# Designing a nanobody against a Rhodobacterales oxidoreductase

The target is an oxidoreductase from Rhodobacterales: MSLLIVDTLPEALAPDTALAAIDLGAPELRIAFPAFSDGRGFSLASILRRAGYAGRLIASGDLIPDQYRMALRAGFDAVEVSADKAARCNWEGWLARNPLPAQSYQSRLRATA

The starting nanobody, numbered sequentially: QVQLQESGGGLVQAGGSLRLSCAASGSIDDIDAMGWYRQAPGKEREFVAGIAADIFTEYADSVKGRFTISRDNAKNTVYLQMNSLKPEDTAVYYCAVIDLKAFVKGSGGPENVDYWGQGTQVTVSS

Backbone model:
Amino acid sequence: MSLLIVDTLPEALAPDTALAAIDLGAPELRIAFPAFSDGRGFSLASILRRAGYAGRLIASGDLIPDQYRMALRAGFDAVEVSADKAARCNWEGWLARNPLPAQSYQSRLRATA
Amino acid sequence: QVQLQESGGGLVQAGGSLRLSCAASGSIDDIDAMGWYRQAPGKEREFVAGIAADIFTEYADSVKGRFTISRDNAKNTVYLQMNSLKPEDTAVYYCAVIDLKAFVKGSGGPENVDYWGQGTQVTVSS
Repeated sequence: MSLLIVDTLPEALAPDTALAAIDLGAPELRIAFPAFSDGRGFSLASILRRAGYAGRLIASGDLIPDQYRMALRAGFDAVEVSADKAARCNWEGWLARNPLPAQSYQSRLRATA
Repeated sequence: QVQLQESGGGLVQAGGSLRLSCAASGSIDDIDAMGWYRQAPGKEREFVAGIAADIFTEYADSVKGRFTISRDNAKNTVYLQMNSLKPEDTAVYYCAVIDLKAFVKGSGGPENVDYWGQGTQVTVSS
């Protein structure tokens, strides 16, 4: 799982997006995290993975470093934060002290076999 | 194998409310999506409402704003709160376990149901 740092957050699916509106054929999907205390995005990612979504999942928005492992367990391939958020939370410093697997969700599933 | 037991049906006047309950038992570990379907006399069974992970809900257009689905995971029980009932809501209501892939794709037809309940009658008089 990787960290993406951007100047402006791209458009992302709201964490309460109607499931029927989600394009499961898309090669990647972004799920918005409007606040770090909002856990709905983790639930949405888990549901998509259990339903067989094989594309890339990106957790995008107001995430803190403590949530990096939660995002990994929910099936995300990346966390995406603004440059301002990354600096305020010292995201890069945290990752230097807490290295995690860089492998995709699909690679992690095969590794447990 | 899953068993579904519905309750809460009955006779109510138009504008009234009912709450349906459905308890799931048996092989419940993999129940990810549950919902309600209804069949009026002379009509095909149609989707009413569904829920996954306690929070991801879908509703048929005809019931949006009037019906609310919820789930108590500790009891594996799903509820349908039906408000502002109309004579057109008269039907047998069936609890269902819905295939998660179909539910996520918005394919809520009865062909994508893994398990059915026996049904409970709801009659709305004018």

All structures and binding effects described here are computed, and none has been measured.

## CDR2 and its neighbouring loops

What happens when D30E and E58D trade acidic side chains in the starting design, our first baseline? The binder's Asp30 has no stable contact, while Glu58 hydrogen-bonds to the backbone of target Leu19 and Ala20. The pair is predicted to be neutral, so the baseline stays. Glu30 remains unengaged and the shorter Asp58 loses the hydrogen bonding, which is apparently dispensable.

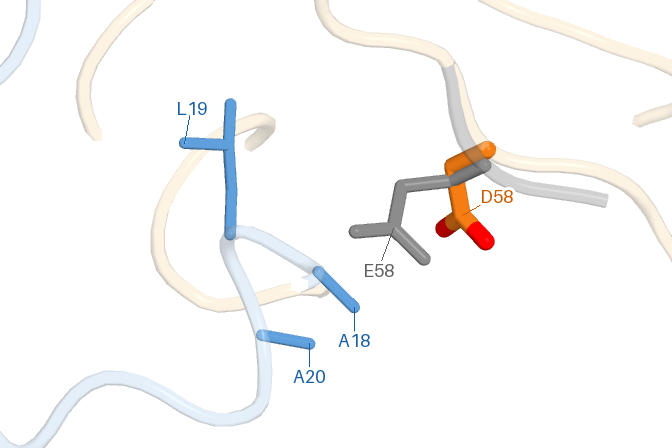
E58D near target Leu19 and Ala20, with the old side chain gray, the new one orange and target residues blue. Each close-up shows one of several predicted models, with close polar atoms joined by dashes; the text follows the consensus of the predictions, so the two can differ.

How do A52P and K101W fare, where the binder's Ala52 grazes target Ile47 and Lys101 rests against target Ala51? The variant scores far below the baseline, with no reliable binding pose. Proline may distort CDR2, or tryptophan may be too bulky.

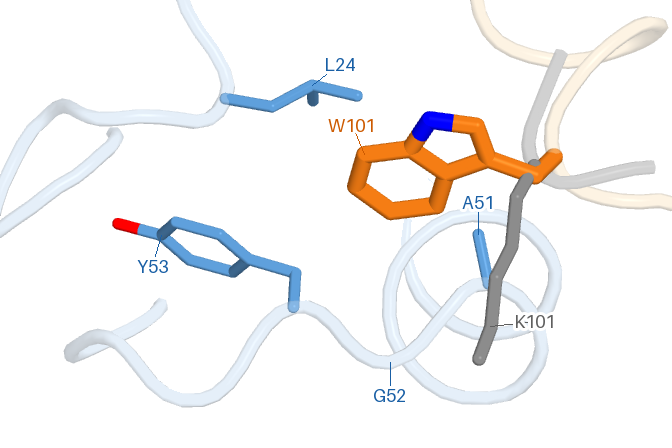
K101W beside target Leu24, Ala51, Gly52 and Tyr53.

What about I55V with F56Q? The binder's Ile55 leans on target Arg40, and Phe56 on target Leu19, Ser43, Leu44 and Ile47. This variant underperforms in silico, and its placement is uncertain. Polar glutamine probably suits the largely hydrophobic patch poorly, though the smaller valine may also contribute.

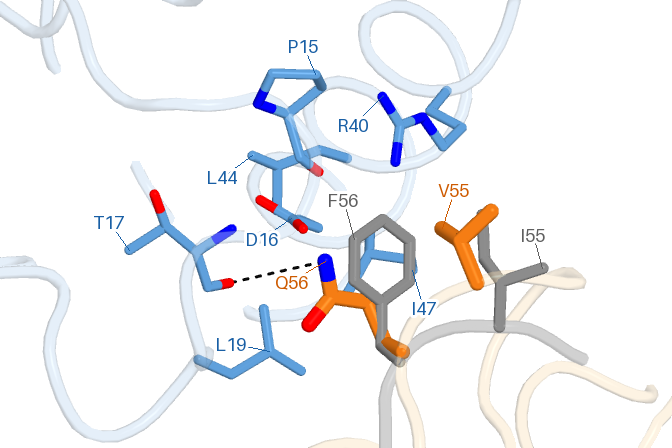
F56Q and I55V near target Leu19, Arg40, Leu44 and Ile47.

## CDR3 at target Leu19 and Ala51

What follows from combining D30A, E58Y and V104L? Beside the unengaged Asp30 and hydrogen-bonding Glu58, this replaces Val104, which sits against target Leu19, Leu24 and Ala51. The combination is predicted to be severely damaging. Without a trustworthy pose, no single swap can be blamed.

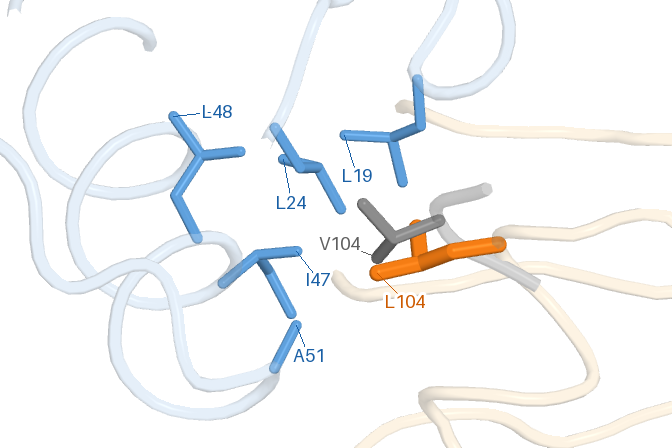
V104L among target Leu19, Leu24, Ile47, Leu48 and Ala51.

How does CDR3 respond to F103H, V104T and K105R? The binder's Phe103 joins Val104 on target Leu19, while Lys105 brushes target Ala20 and Leu24. The variant scores below the baseline and has no dependable pose. Histidine and threonine plausibly bring too much polarity to a greasy surface.

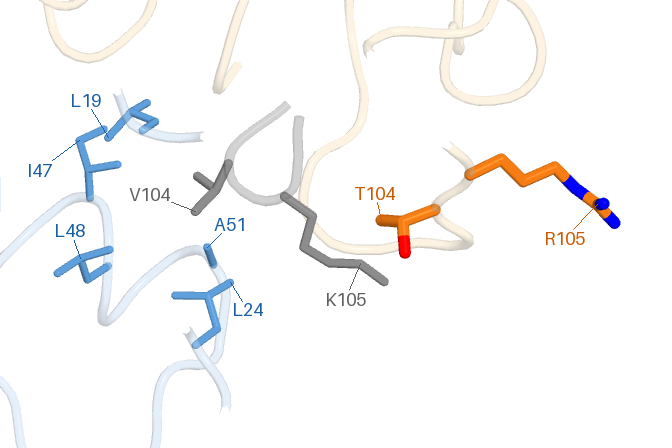
V104T and K105R, overlaid on the baseline pose, near target Leu19, Leu24 and Ala51.

What do D30S and G106P do, given that only Gly106 touches the target, lightly, at Ala20? They are predicted to be strongly deleterious, and the binding mode is unresolved. Proline may forbid a backbone shape that glycine allows, although serine's share is unknown.

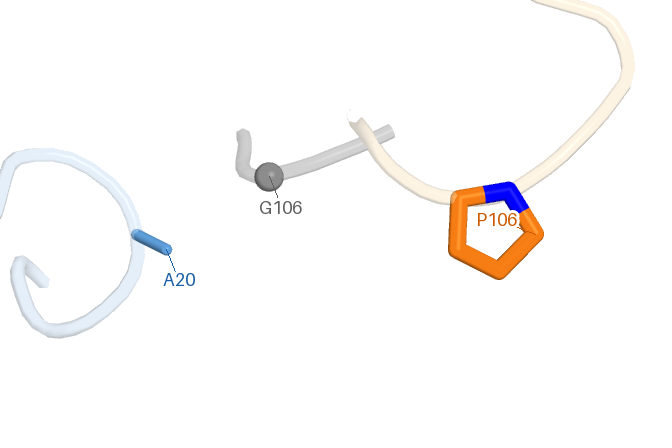
G106P, overlaid on the baseline pose, beside target Ala20.

And D30Y with K101Q, replacing the free aspartate and the lysine on target Ala51? The pair underperforms in silico, again without a convincing pose. Both swaps remove a charge, but no contacts are available to explain the decline.

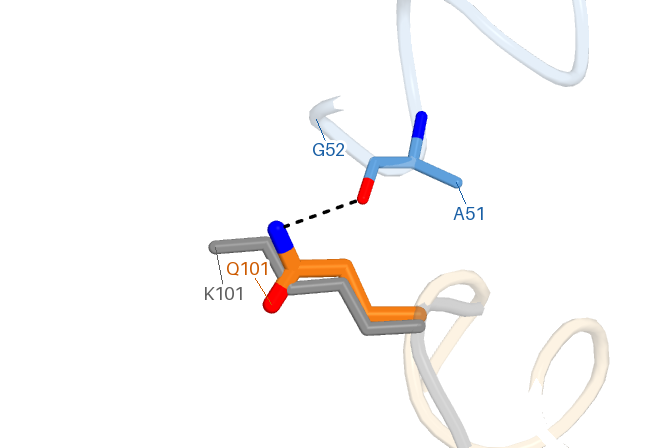
K101Q beside target Ala51 and Gly52.

## CDR1 and CDR3 around target Arg50

What comes of I31L and V104M? The binder's Ile31 has no lasting contact, and Val104 lies on target Leu19, Leu24 and Ala51. The pair is predicted to be advantageous and becomes the baseline. Leu31 reaches target Ser46, Ile47 and Arg50, and the binder's Asp29 gains a salt bridge to that arginine. Met104 meets target Leu19, Ile47 and Ala51 and forms a backbone-to-backbone hydrogen bond with target Ala20. Both loops seem better seated, so the credit cannot be divided.

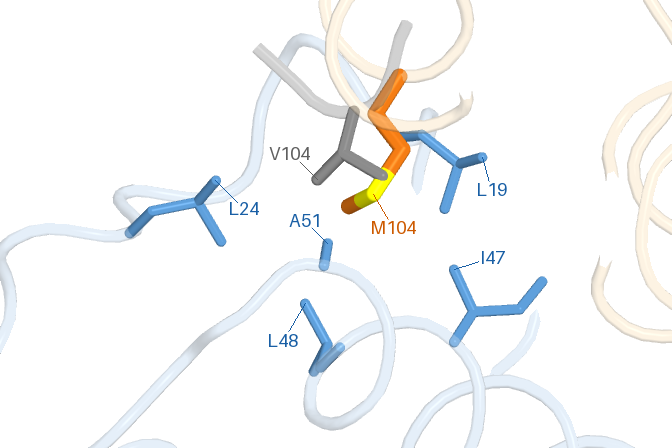
V104M among target Leu19, Leu24, Ile47, Leu48 and Ala51.

Where do L100I and G108L lead? The binder's Leu100 now touches target Ile47, Arg50 and Ala51, while Gly108 makes no steady contact. The variant outperforms the baseline in silico, and both swaps are kept. Ile100 retains target Arg50 and Ala51, Leu108 stays unengaged, and Met104 gains target Leu48, while the binder's Ala53 leaves target Ile47. A subtle reshaping of CDR3 may be responsible.

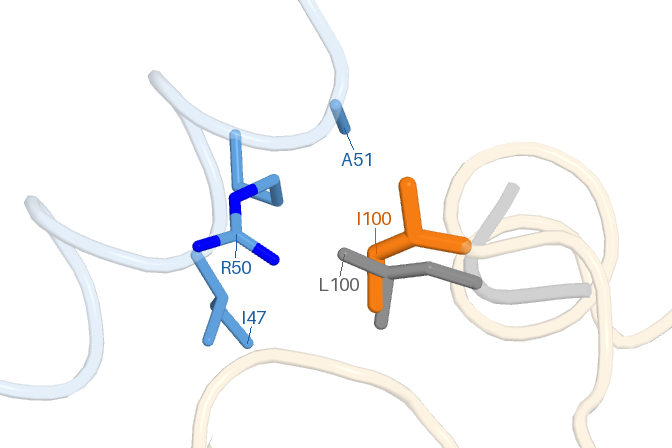
L100I beside target Ile47, Arg50 and Ala51.

What if D29W replaces that salt-bridging aspartate, and A53S an alanine skimming target Ser43? The result scores far below the baseline. Trp29 finds no stable partner, and Ser53 presses on target Ile47. The lost bridge may matter, as may tryptophan's bulk or a hydroxyl against a nonpolar side chain.

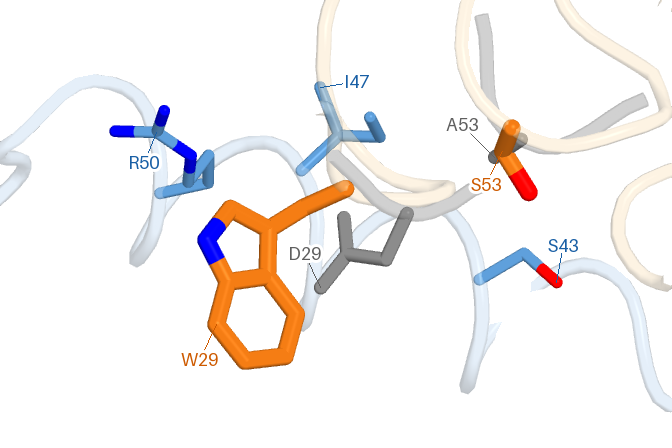
A53S and D29W near target Ser43, Ile47 and Arg50.

How do L31I and F103Y compare, with the binder's Leu31 on target Ser46 and Arg50, and Phe103 on target Leu19? Together they are predicted to be deleterious. Tyr103 keeps its contact and Met104 adds target Leu24, but Ile31 only grazes target Arg50. Leucine, branching farther from the backbone, probably reaches the helix more easily.

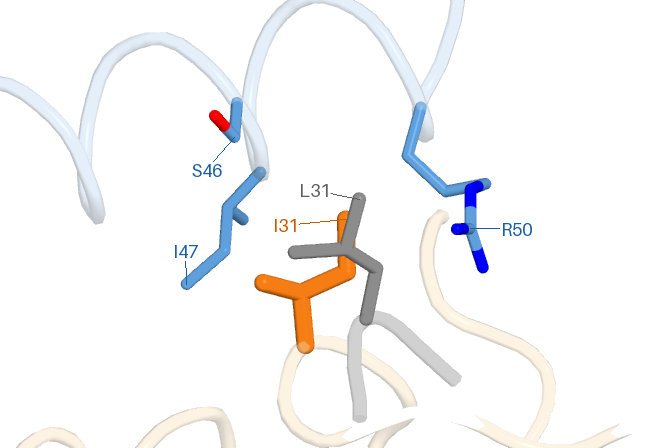
L31I beside target Ser46, Ile47 and Arg50.

## The hydrophobic patch around target Leu19 and Ile47

What is the effect of A53P and F56W? The binder's Ala53 skims target Ser43, and Phe56 covers target Leu19, Ser43, Leu44 and Ile47. The variant underperforms badly in silico. Yet Pro53 contacts target Ile47, and Trp56 hydrogen-bonds to the backbone of target Thr17, while Met104 trades target Leu48 for Leu24. Strain from proline or the larger ring may outweigh the new contacts.

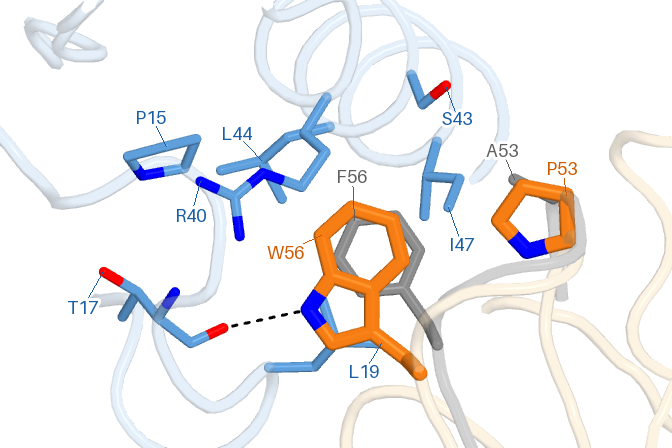
F56W and A53P near target Thr17, Leu19, Leu44 and Ile47.

What happens with I55L, I100L and F103Y? The binder's Ile55 touches target Arg40 and Ser43, Ile100 target Arg50 and Ala51, and Phe103 target Leu19. The trio scores below the baseline. Leu55 loses target Ser43, Leu100 regains target Ile47, and Tyr103 holds its place. These small shifts do not clearly explain the drop.

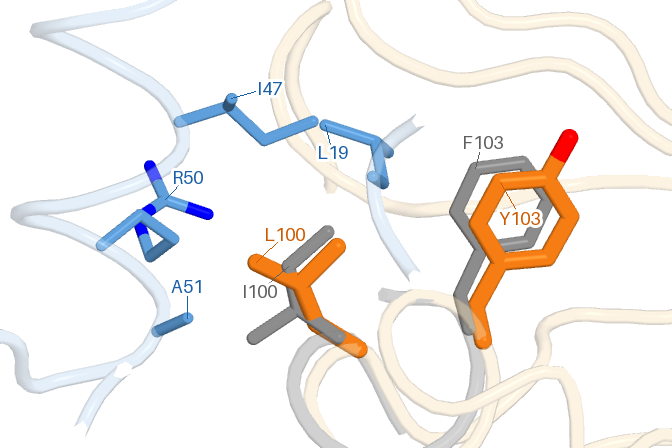
I100L and F103Y near target Leu19, Ile47, Arg50 and Ala51.

How does the design take D29K and F56I, replacing the bridge to target Arg50 and the ring on the hydrophobic patch? They are predicted to be tolerated, leaving the baseline unchanged. Lys29 is unengaged, Ile56 keeps target Leu19 and Leu44, and the binder's Leu31 and Ile100 slip off target Arg50. New packing by the binder's Asp32, Ala53 and Ile55 may compensate, so this bridge seems nonessential.

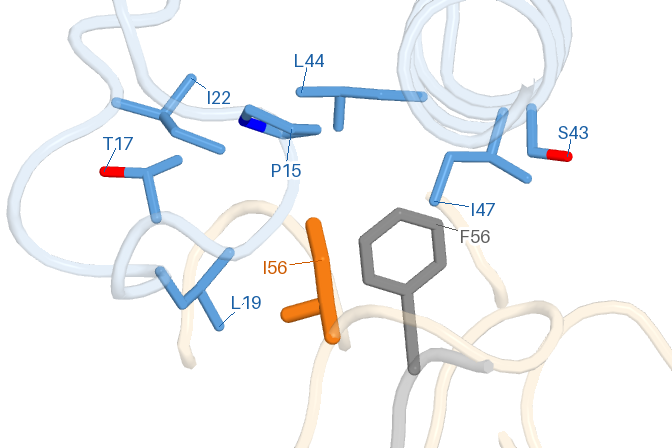
F56I among target Leu19, Ser43, Leu44 and Ile47.

What about A53G with M104L? The binder's Ala53 lies near target Ser43, while Met104 touches target Leu19, Leu48 and Ala51 and bonds to the backbone of target Ala20. The pair is predicted to be highly damaging. Leu104 trades target Leu48 for Ile47 and loses the hydrogen bond, and Gly53 only brushes target Ser43 and Ile47. Leucine may fit less well than flexible methionine, or glycine may loosen CDR2.

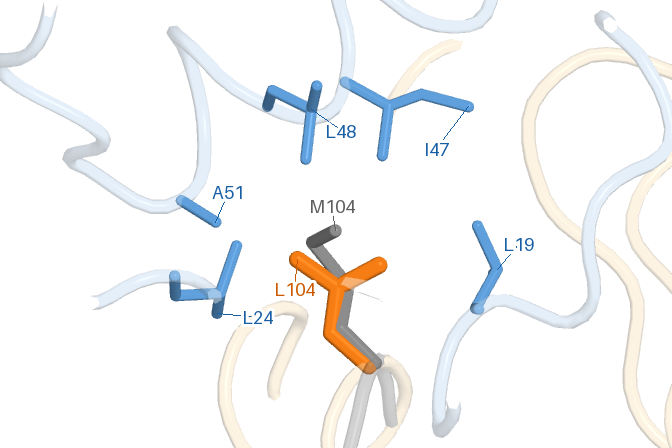
M104L among target Leu19, Ile47, Leu48 and Ala51.

What do F56M and K101R make of the ring's broad footprint and the lysine's contact with target Ala51? This variant underperforms in silico. Arg101 keeps that contact, but Met56 retains only target Leu19, and Met104 loses its backbone bond. Although the binder's Ile55 and Glu58 gain packing, thinner coverage of the patch may be the cost.

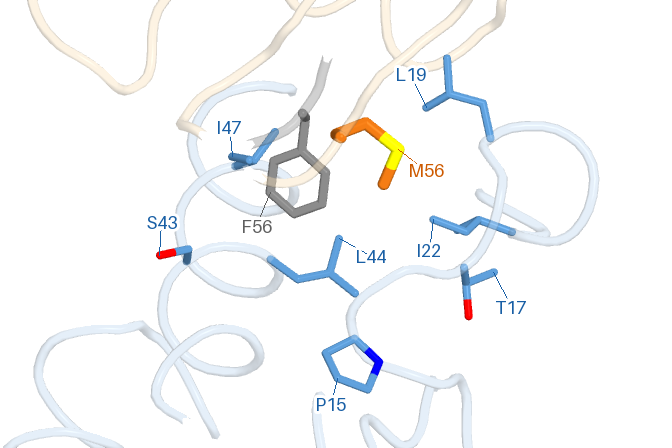
F56M among target Leu19, Ser43, Leu44 and Ile47.

How do A52V, F56L and F103Y work together? The binder's Ala52 now lacks steady contact, Phe56 spans the patch, and Phe103 rests on target Leu19. The combination is predicted to be beneficial and becomes the baseline. Val52 reaches target Ile47, Leu56 and Ile55 both meet target Leu44 and Ile47, and Tyr103 stays on target Leu19. Closer aliphatic packing by CDR2 may offset Met104 losing its backbone bond and target Leu48.

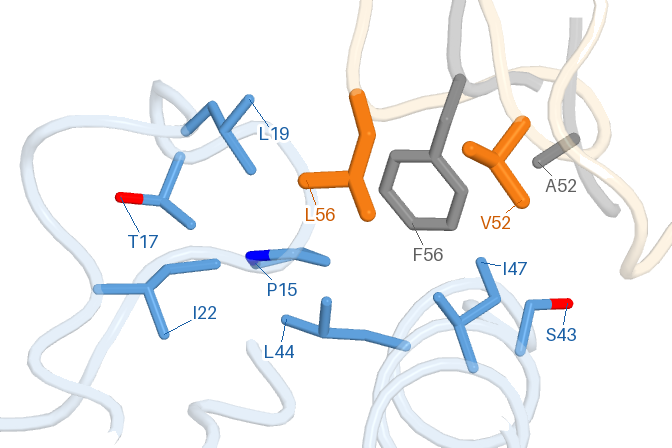
F56L and A52V near target Leu19, Leu44 and Ile47.

What results from V52M and Y103R, replacing the valine on target Ile47 and the tyrosine on target Leu19? The variant scores far below the baseline and cannot be placed reliably. Methionine may crowd CDR2, or charged arginine may poorly replace an aromatic ring.

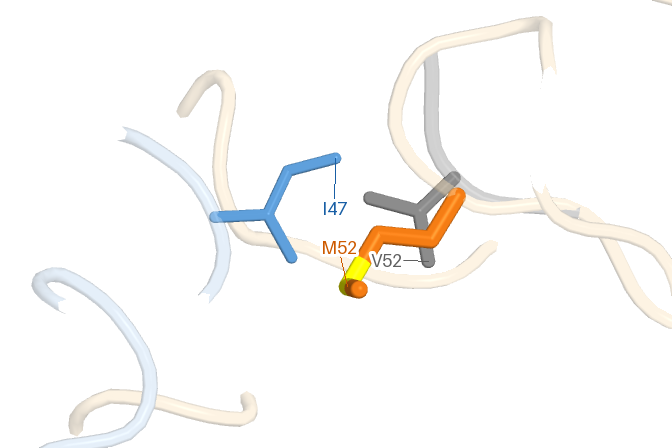
V52M, overlaid on the baseline pose, beside target Ile47.

## The whole interface

The best design carries I31L, A52V, F56L, L100I, F103Y, V104M and G108L. It scores far above the start in silico, with a moderately confident interface.

Its sequence is: QVQLQESGGGLVQAGGSLRLSCAASGSIDDLDAMGWYRQAPGKEREFVAGIVADILTEYADSVKGRFTISRDNAKNTVYLQMNSLKPEDTAVYYCAVIDIKAYMKGSLGPENVDYWGQGTQVTVSS

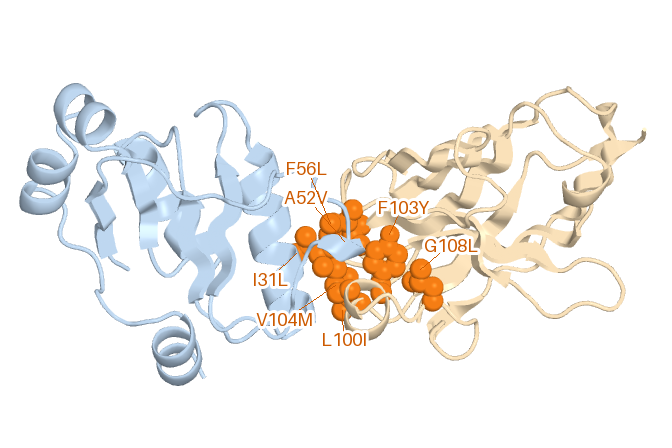
The final complex, with the target pale blue, the binder pale orange and side chains that differ from the start as orange spheres.

The predictions favor hydrophobic coverage of target Leu19, Leu44, Ile47 and Ala51. In CDR2, that means branched aliphatic side chains: Val52, Ile55 and Leu56. In CDR3, it means Ile100, phenylalanine or tyrosine at 103, and flexible Met104, with Lys101 retained. At target Arg50, they favor the binder's Leu31 for packing and Asp29 and Asp32 for salt bridges, though Asp29 appears replaceable.

They disfavor variants with proline at binder positions 52, 53 or 106, tryptophan at 29, 56 or 101, leucine at 104, any tested replacement of Ala53, or strongly polar side chains on the hydrophobic patch. Because every swap came with others, these preferences remain inferences from combinations.